Q: What are the two sequences?

A: The target is Transfer Agent, from Rhizobiaceae: MANSNRGSVSLKAGDKEYTLSFSVNALCELEDAFGMPIQKIGSIFNDAENITVKDVRKLICAALHDHHPEVEINEAGKIATDAGLPSCMEKIGKAFQLAFPEARGNANPRIARSSAR

The starting design is a 93-residue minibinder: SAEEELNELEEKTLKEAEEFQDKIKNSKLDDDEILKKAKEFASEKNKKFKEFEEKNKDDFDEEAENRIEFLMILIAFYVLAIVFEVEERKEKQ

This is the structural model for those sequences.
């Protein structure tokens, strides 16, 4: 059963069930995989025609590593295929949504700049 | 306040994204119209995010900017789910 208290979501792929979540490490992995800061990734996704199955593999691989650190990119691709890409993206979106408060600048920022004075 | 307005924008965006997904799932629109509406949805939300940033630029800090960027990513994920649904249907023709 997925632990929903920290933004985790269950993804069923065939007979197996996996836990997806987006920690800070997962977000860093996304930046590495797409070669750009997280702040720019959203605007690239505005052109959904350019998003490929390879990009989905990167997303689910990053989302899997918090709870399944041994999963490699090829296995993540098989998991995405077994789950179905639409279902996979829906669950990735939910995991991202649940992680939103924590991901929004790390709920404990370096003393918010407006208050550092 | 800008913080309260940002909280409201976040809640509304999440709710509207889920409602849009359900509407498309239950629609009888053809695949080309579905894709057009998904692109329009993303464009409309990104325009609202940019307008919010401009309205509140004097009160925006790094945390608020990150929250807007994560909303943009969330919208993109919802749109991608729709795009892949359409692509899956086309491959089964």

Q: Where do they meet?

A: The binder's third helix lies along a largely hydrophobic, helical surface of the target that includes Phe45, Met89 and Phe96. Its first helix reaches target Lys94, Gln97 and the loop residue Phe100. All structures and binding effects described here come from prediction, not measurement. Every mutation is in the binder, and each mutant is compared with the reference, the best design so far.

Q: Do lysine in place of Phe70, valine in place of Ile73, alanine in place of Leu80 and leucine in place of Phe84 make a better binder?

A: Yes, a far better one is predicted, and it becomes the reference. Lys70 keeps target Phe96 and Phe100 but leaves Leu27 and Ala103, while Val73 holds the same partners as before. Ala80 gives up target Ile51 and Leu84 gives up Val56, both staying against Met89. The binder shifts, so trimming bulk may let the helix seat better, though no single mutation can be credited.

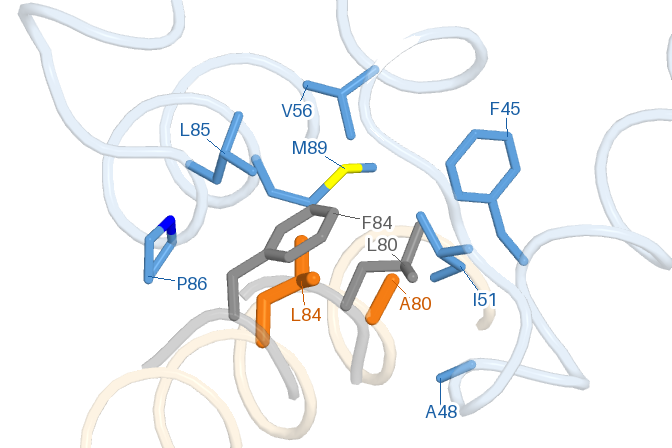
Leucine in place of Phe84 and alanine in place of Leu80 near target Phe45, Pro86 and Met89, with old side chains gray, new ones orange and target residues blue. Dashes in these pictures mark polar contacts in a single prediction; the discussion ignores those that don't recur across predictions.

Q: What is the expected outcome of asparagine in place of Val83?

A: Probably diminished binding. Binder Val83 rests against target Ala48, whereas asparagine only grazes Ile51. The polar amide seems a poor substitute for that small hydrophobic contact.

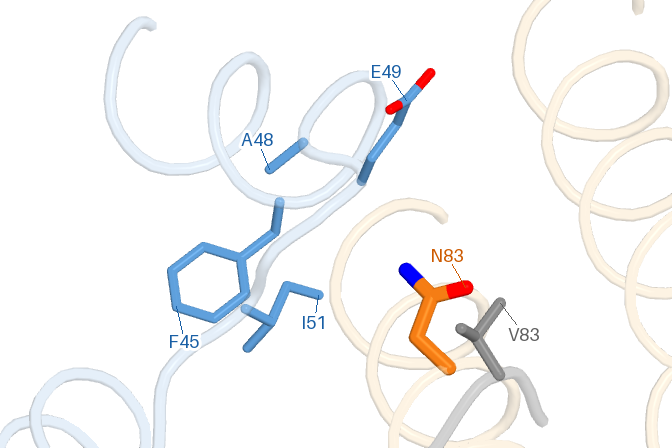
Asparagine in place of Val83, near target Ala48 and Ile51.

Q: Do asparagine in place of Leu14, glutamine in place of Glu69, leucine in place of Ala76 and aspartate in place of Tyr78 disrupt association?

A: Yes, severely, in the prediction, which yields no reliable complex. In the reference, Leu14 touches target Gln97 and Phe100, Glu69 touches Gln39, Ala76 sits against Gly42 and Phe45, and Tyr78 hydrogen-bonds to Gln97. Crowding at 76 or lost packing at 14 and 78 could each contribute.

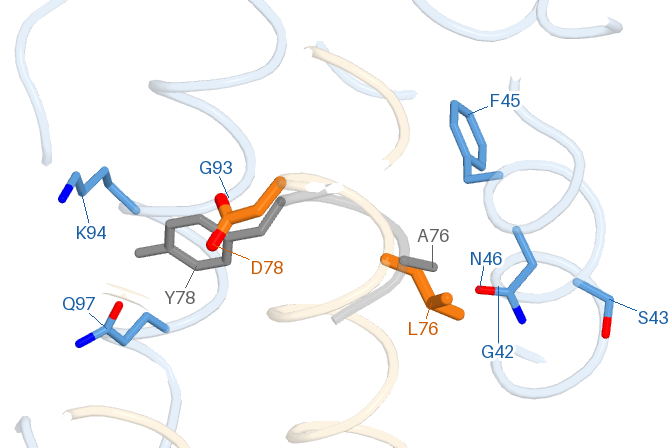
Leucine in place of Ala76 and aspartate in place of Tyr78, overlaid on the reference pose near target Gly42, Phe45 and Gln97.

Q: Does it hurt or help to put glutamine in place of Asn7, Ala80 and Glu88, and asparagine in place of Gln21?

A: It is predicted to hurt badly, leaving the binder's placement uncertain. Ala80 faces target Phe45 and Met89, an unpromising spot for a longer, polar side chain. But positions 7, 21 and 88, beside target Glu102, Glu90 and Pro86 respectively, change too, so the cause is unresolved.

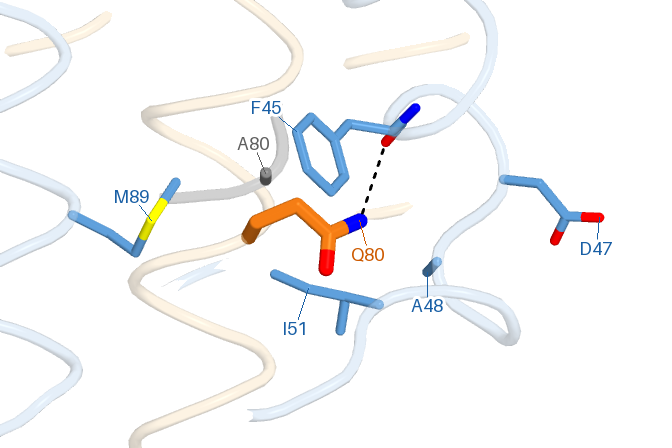
Glutamine in place of Ala80, near target Phe45, Ile51 and Met89.

Q: Does valine in place of Ala80 make a better binder?

A: No, the prediction is a worse one. Valine adds target Ala48 and Ile51 to alanine's partners, but binder Ala76 loses touch with target Gly42. The branched side chain may prop the helix away, so touching more residues need not mean fitting better.

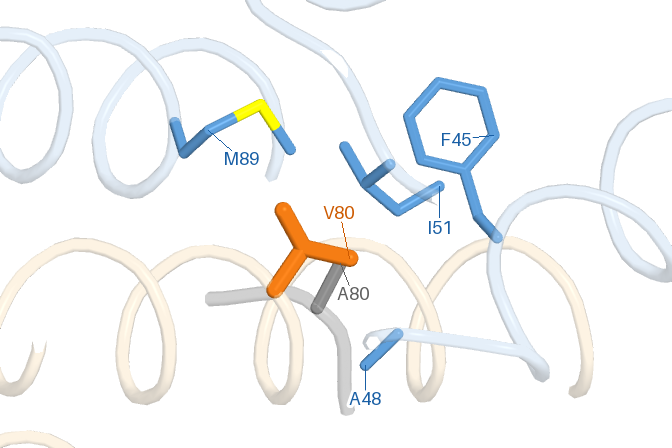
Valine in place of Ala80, near target Phe45, Ala48, Ile51 and Met89.

Q: What is expected from tyrosine in place of Glu11 and Glu85, arginine in place of Leu74, and proline in place of Leu84?

A: Probably much diminished binding, with no dependable pose. Arginine brings a charge to where Leu74 meets target Phe96 and Gln97, and proline may distort the helix where Leu84 meets Leu85, Pro86 and Met89. Either could matter, and neither is separated from the tyrosines.

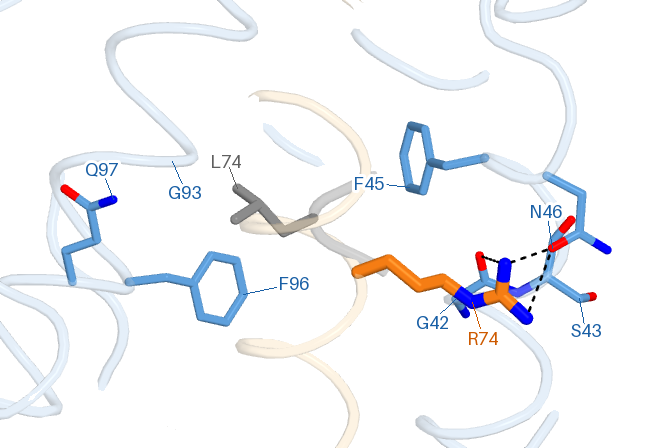
Arginine in place of Leu74, near target Gly93, Phe96 and Gln97.

Q: Does glutamine in place of Glu88, by itself, disrupt association?

A: No, predicted association is essentially unaffected. Both side chains lie against target Pro86, a contact that apparently needs no charge. The reference stays.

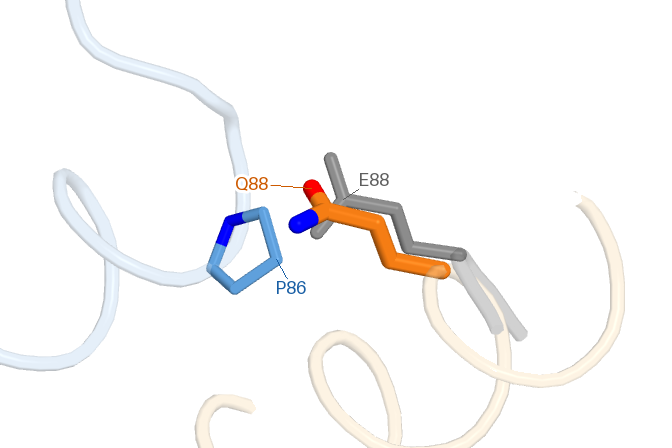
Glutamine in place of Glu88, beside target Pro86.

Q: Does aspartate in place of Glu88 hurt or help?

A: Neither, as modelled. The shorter acid still reaches target Pro86, suggesting some freedom in length too.

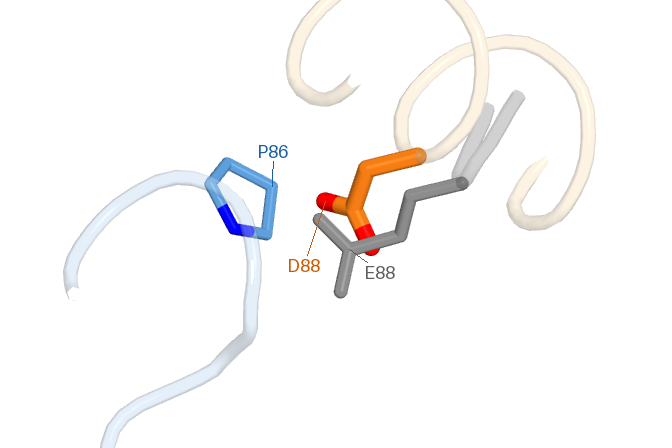
Aspartate in place of Glu88, beside target Pro86.

Q: Do lysine in place of Glu10, isoleucine in place of Leu74, valine in place of Ala80 and tryptophan in place of Glu88 make a better binder?

A: No, a far worse one is predicted, without a trustworthy pose. Lysine could relieve the repulsion between binder Glu10 and target Glu102, but no net benefit appears. Val80 is already unfavorable alone, and reshaping the side chain against target Phe96 or adding bulk by Pro86 may compound it.

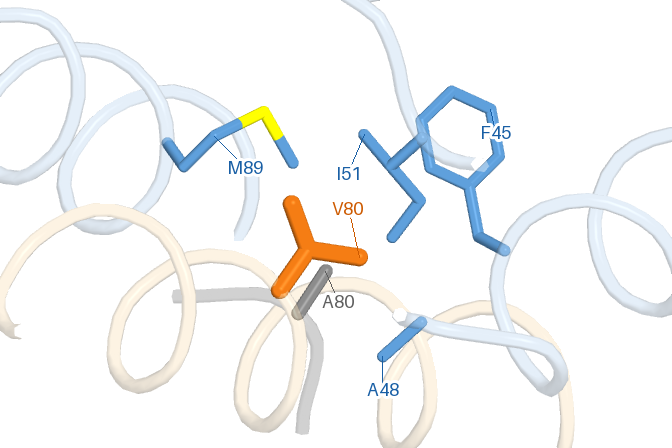
Valine in place of Ala80, near target Phe45, Ile51 and Met89.

Q: What is the expected outcome of tyrosine in place of Leu14?

A: Probably unchanged binding. The ring meets target Gln97 and Phe100 just as leucine does, so it seems to fit without adding much. Leucine stays.

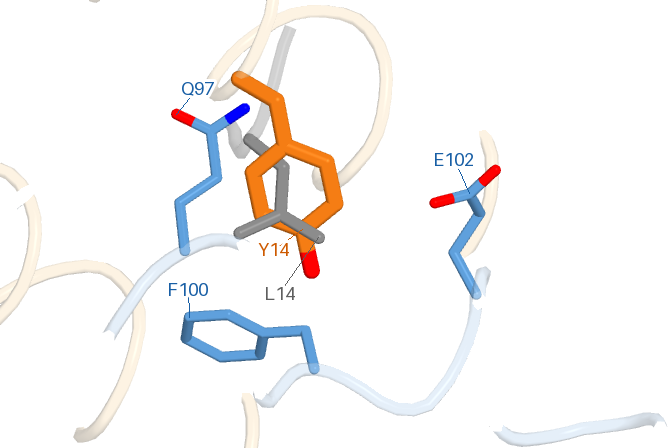
Tyrosine in place of Leu14, near target Gln97 and Phe100.

Q: Does glycine in place of Leu71 disrupt association?

A: Yes, the predicted disruption is severe, and no convincing complex forms. Binder Leu71 leans on target Phe100. Glycine removes that hydrophobic contact and may also loosen the helix.

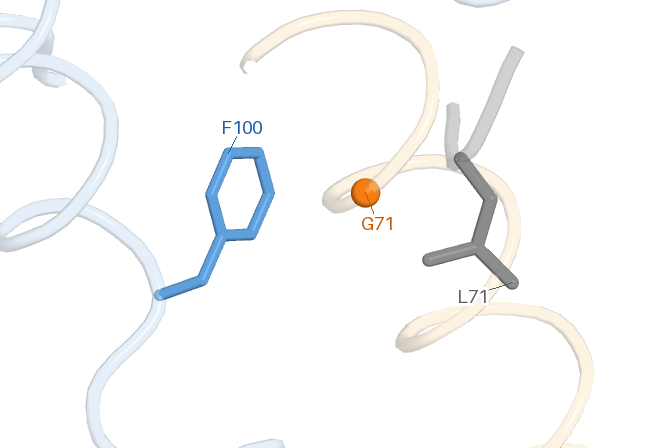
Glycine in place of Leu71, beside target Phe100.

Q: Do glutamine in place of Glu10 and leucine in place of Glu11 hurt or help?

A: They are predicted to help, and this mutant becomes the reference. Both acids were near target Glu102. Now Gln10 rests on target Phe100 and hydrogen-bonds to the backbone of Pro101, while Leu11 meets Ala103. Binder Asn7 also reaches Ala103, and binder Gln21 gains a hydrogen bond to target Lys94. Shedding negative charge plausibly lets the first helix settle against the loop, though the two mutations share the credit.

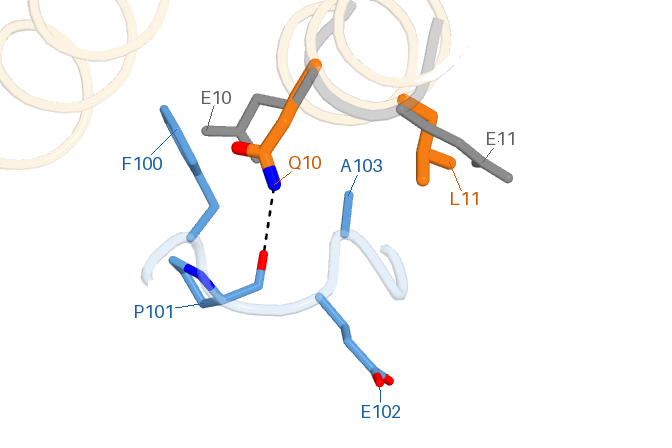
Glutamine in place of Glu10 and leucine in place of Glu11, along target Phe100, Pro101, Glu102 and Ala103.

Q: Do tyrosine in place of Leu71 and phenylalanine in place of Tyr78 make a better binder?

A: No, the prediction is far worse and gives no reliable placement. Phenylalanine lacks the hydroxyl that probably makes Tyr78's bond to target Gln97, and tyrosine may be too bulky against target Phe100. Their effects cannot be separated.

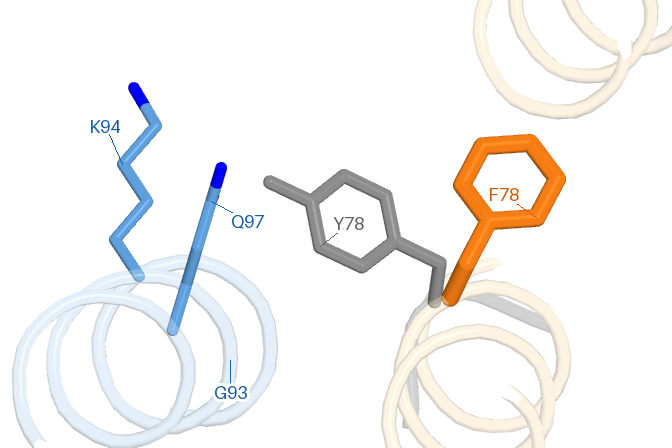
Phenylalanine in place of Tyr78, near target Gly93, Lys94 and Gln97.

Q: What is expected from methionine in place of Gln10?

A: Probably diminished binding. Methionine touches target Phe100 and Glu102 but loses the hydrogen bond to Pro101. Binder Asn7, Leu14 and Gln21 also lose contacts, despite a new salt bridge from binder Arg67 to target Glu102. This suggests that glutamine's amide matters beyond being uncharged.

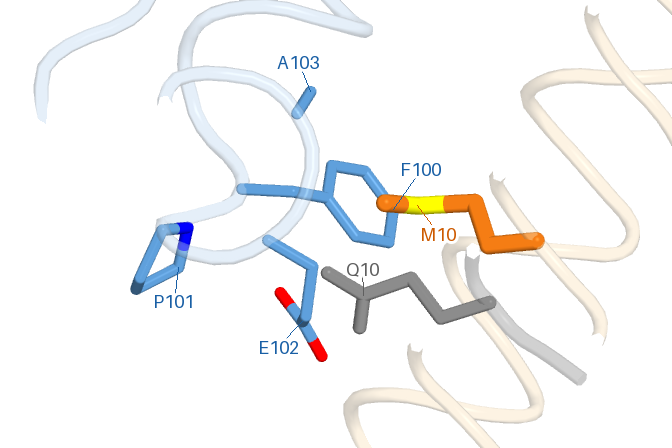
Methionine in place of Gln10, near target Phe100, Pro101 and Glu102.

Q: Does phenylalanine in place of Leu14 disrupt association?

A: No, association is predicted to improve, making this the reference. The ring keeps target Gln97 and Phe100, binder Arg67 gains Phe100 and Pro101, and binder Tyr78 leaves target Gly93. Packing around the loop may be tighter. Tyrosine brought no gain in an earlier reference, however, and the contacts do not explain the difference.

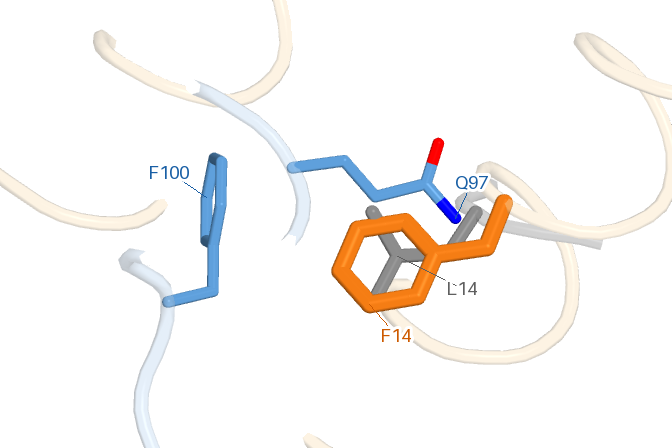
Phenylalanine in place of Leu14, near target Gln97 and Phe100.

Q: Does aspartate in place of Glu4 hurt or help?

A: Neither, by prediction. Neither acid makes lasting contact with the target, and Glu4 stays.

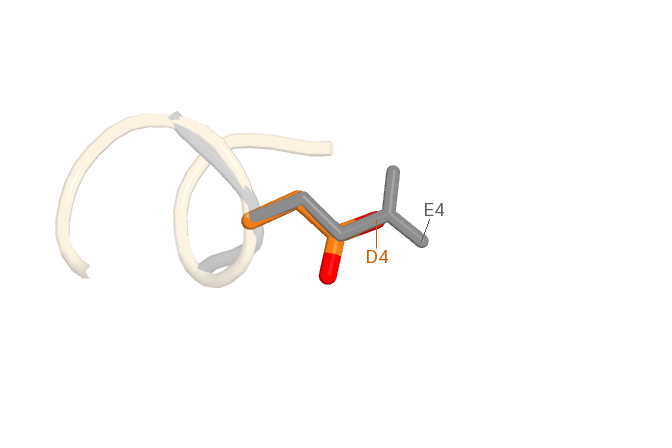
Aspartate in place of Glu4, with no target residue close enough to draw.

Q: Do lysine in place of Leu74 and Glu85, isoleucine in place of Ala80, and glutamine in place of Leu84 make a better binder?

A: No, a far worse one is predicted, with no credible pose. Leu74, against target Phe96, Gln97 and Phe100, becomes charged, and Leu84, against Met89, becomes polar. Position 80 grows bulkier, and the charge beside target Pro86 reverses. Several of these could spoil the fit.

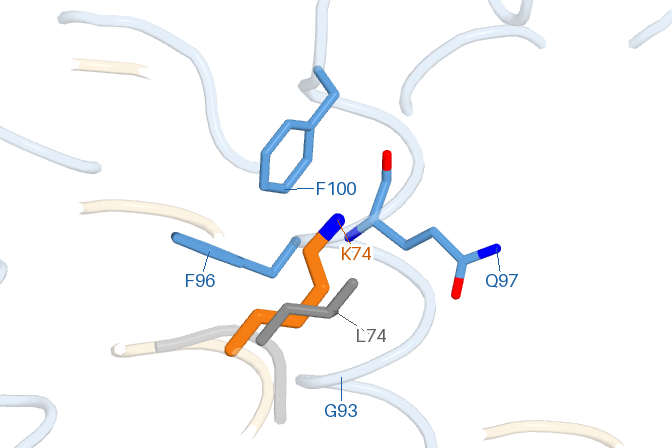
Lysine in place of Leu74, overlaid on the reference pose near target Phe96, Gln97 and Phe100.

Q: Which design is best overall?

A: The one carrying Gln10, Leu11, Phe14, Lys70, Val73, Ala80 and Leu84. It is predicted to bind far better than the start, with a confidently modelled interface: SAEEELNELQLKTFKEAEEFQDKIKNSKLDDDEILKKAKEFASEKNKKFKEFEEKNKDDFDEEAENRIEKLMVLIAFYVAAIVLEVEERKEKQ

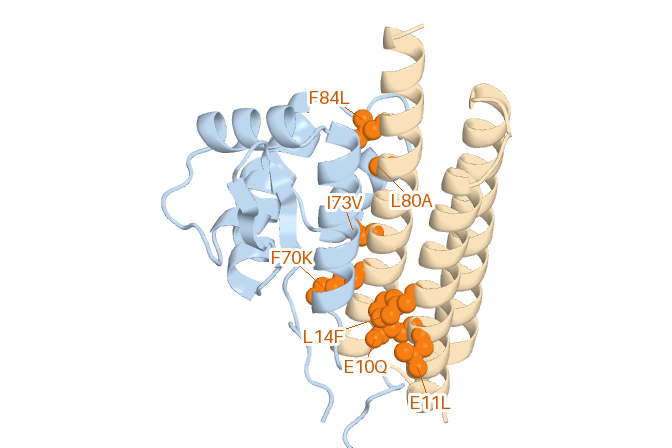
The final complex, with the target pale blue, the binder pale orange and side chains that differ from the start as orange spheres.

Q: What does this target want from a binder?

A: The predictions favor a closely fitted, mostly hydrophobic third helix. Binder Phe77, never varied, sits centrally among target Phe45, Met89 and Phe96. Leu71 covers target Phe100, and Ala80 and Val83 each outperform their lone replacements. Lys70, Val73, Leu74, Ala76, Leu84 and the hydrogen-bonding Tyr78 complete this face, though they are only ever changed in groups.

On the first helix, the predictions favor glutamine at 10 to bond with the target loop's backbone, leucine alongside at 11, and phenylalanine at 14. Positions 4 and 88 tolerate conservative swaps. They argue against glycine at 71, extra bulk at 80 and asparagine at 83, and more tentatively against charge at 74, proline or polarity at 84, and a pair of acids facing target Glu102.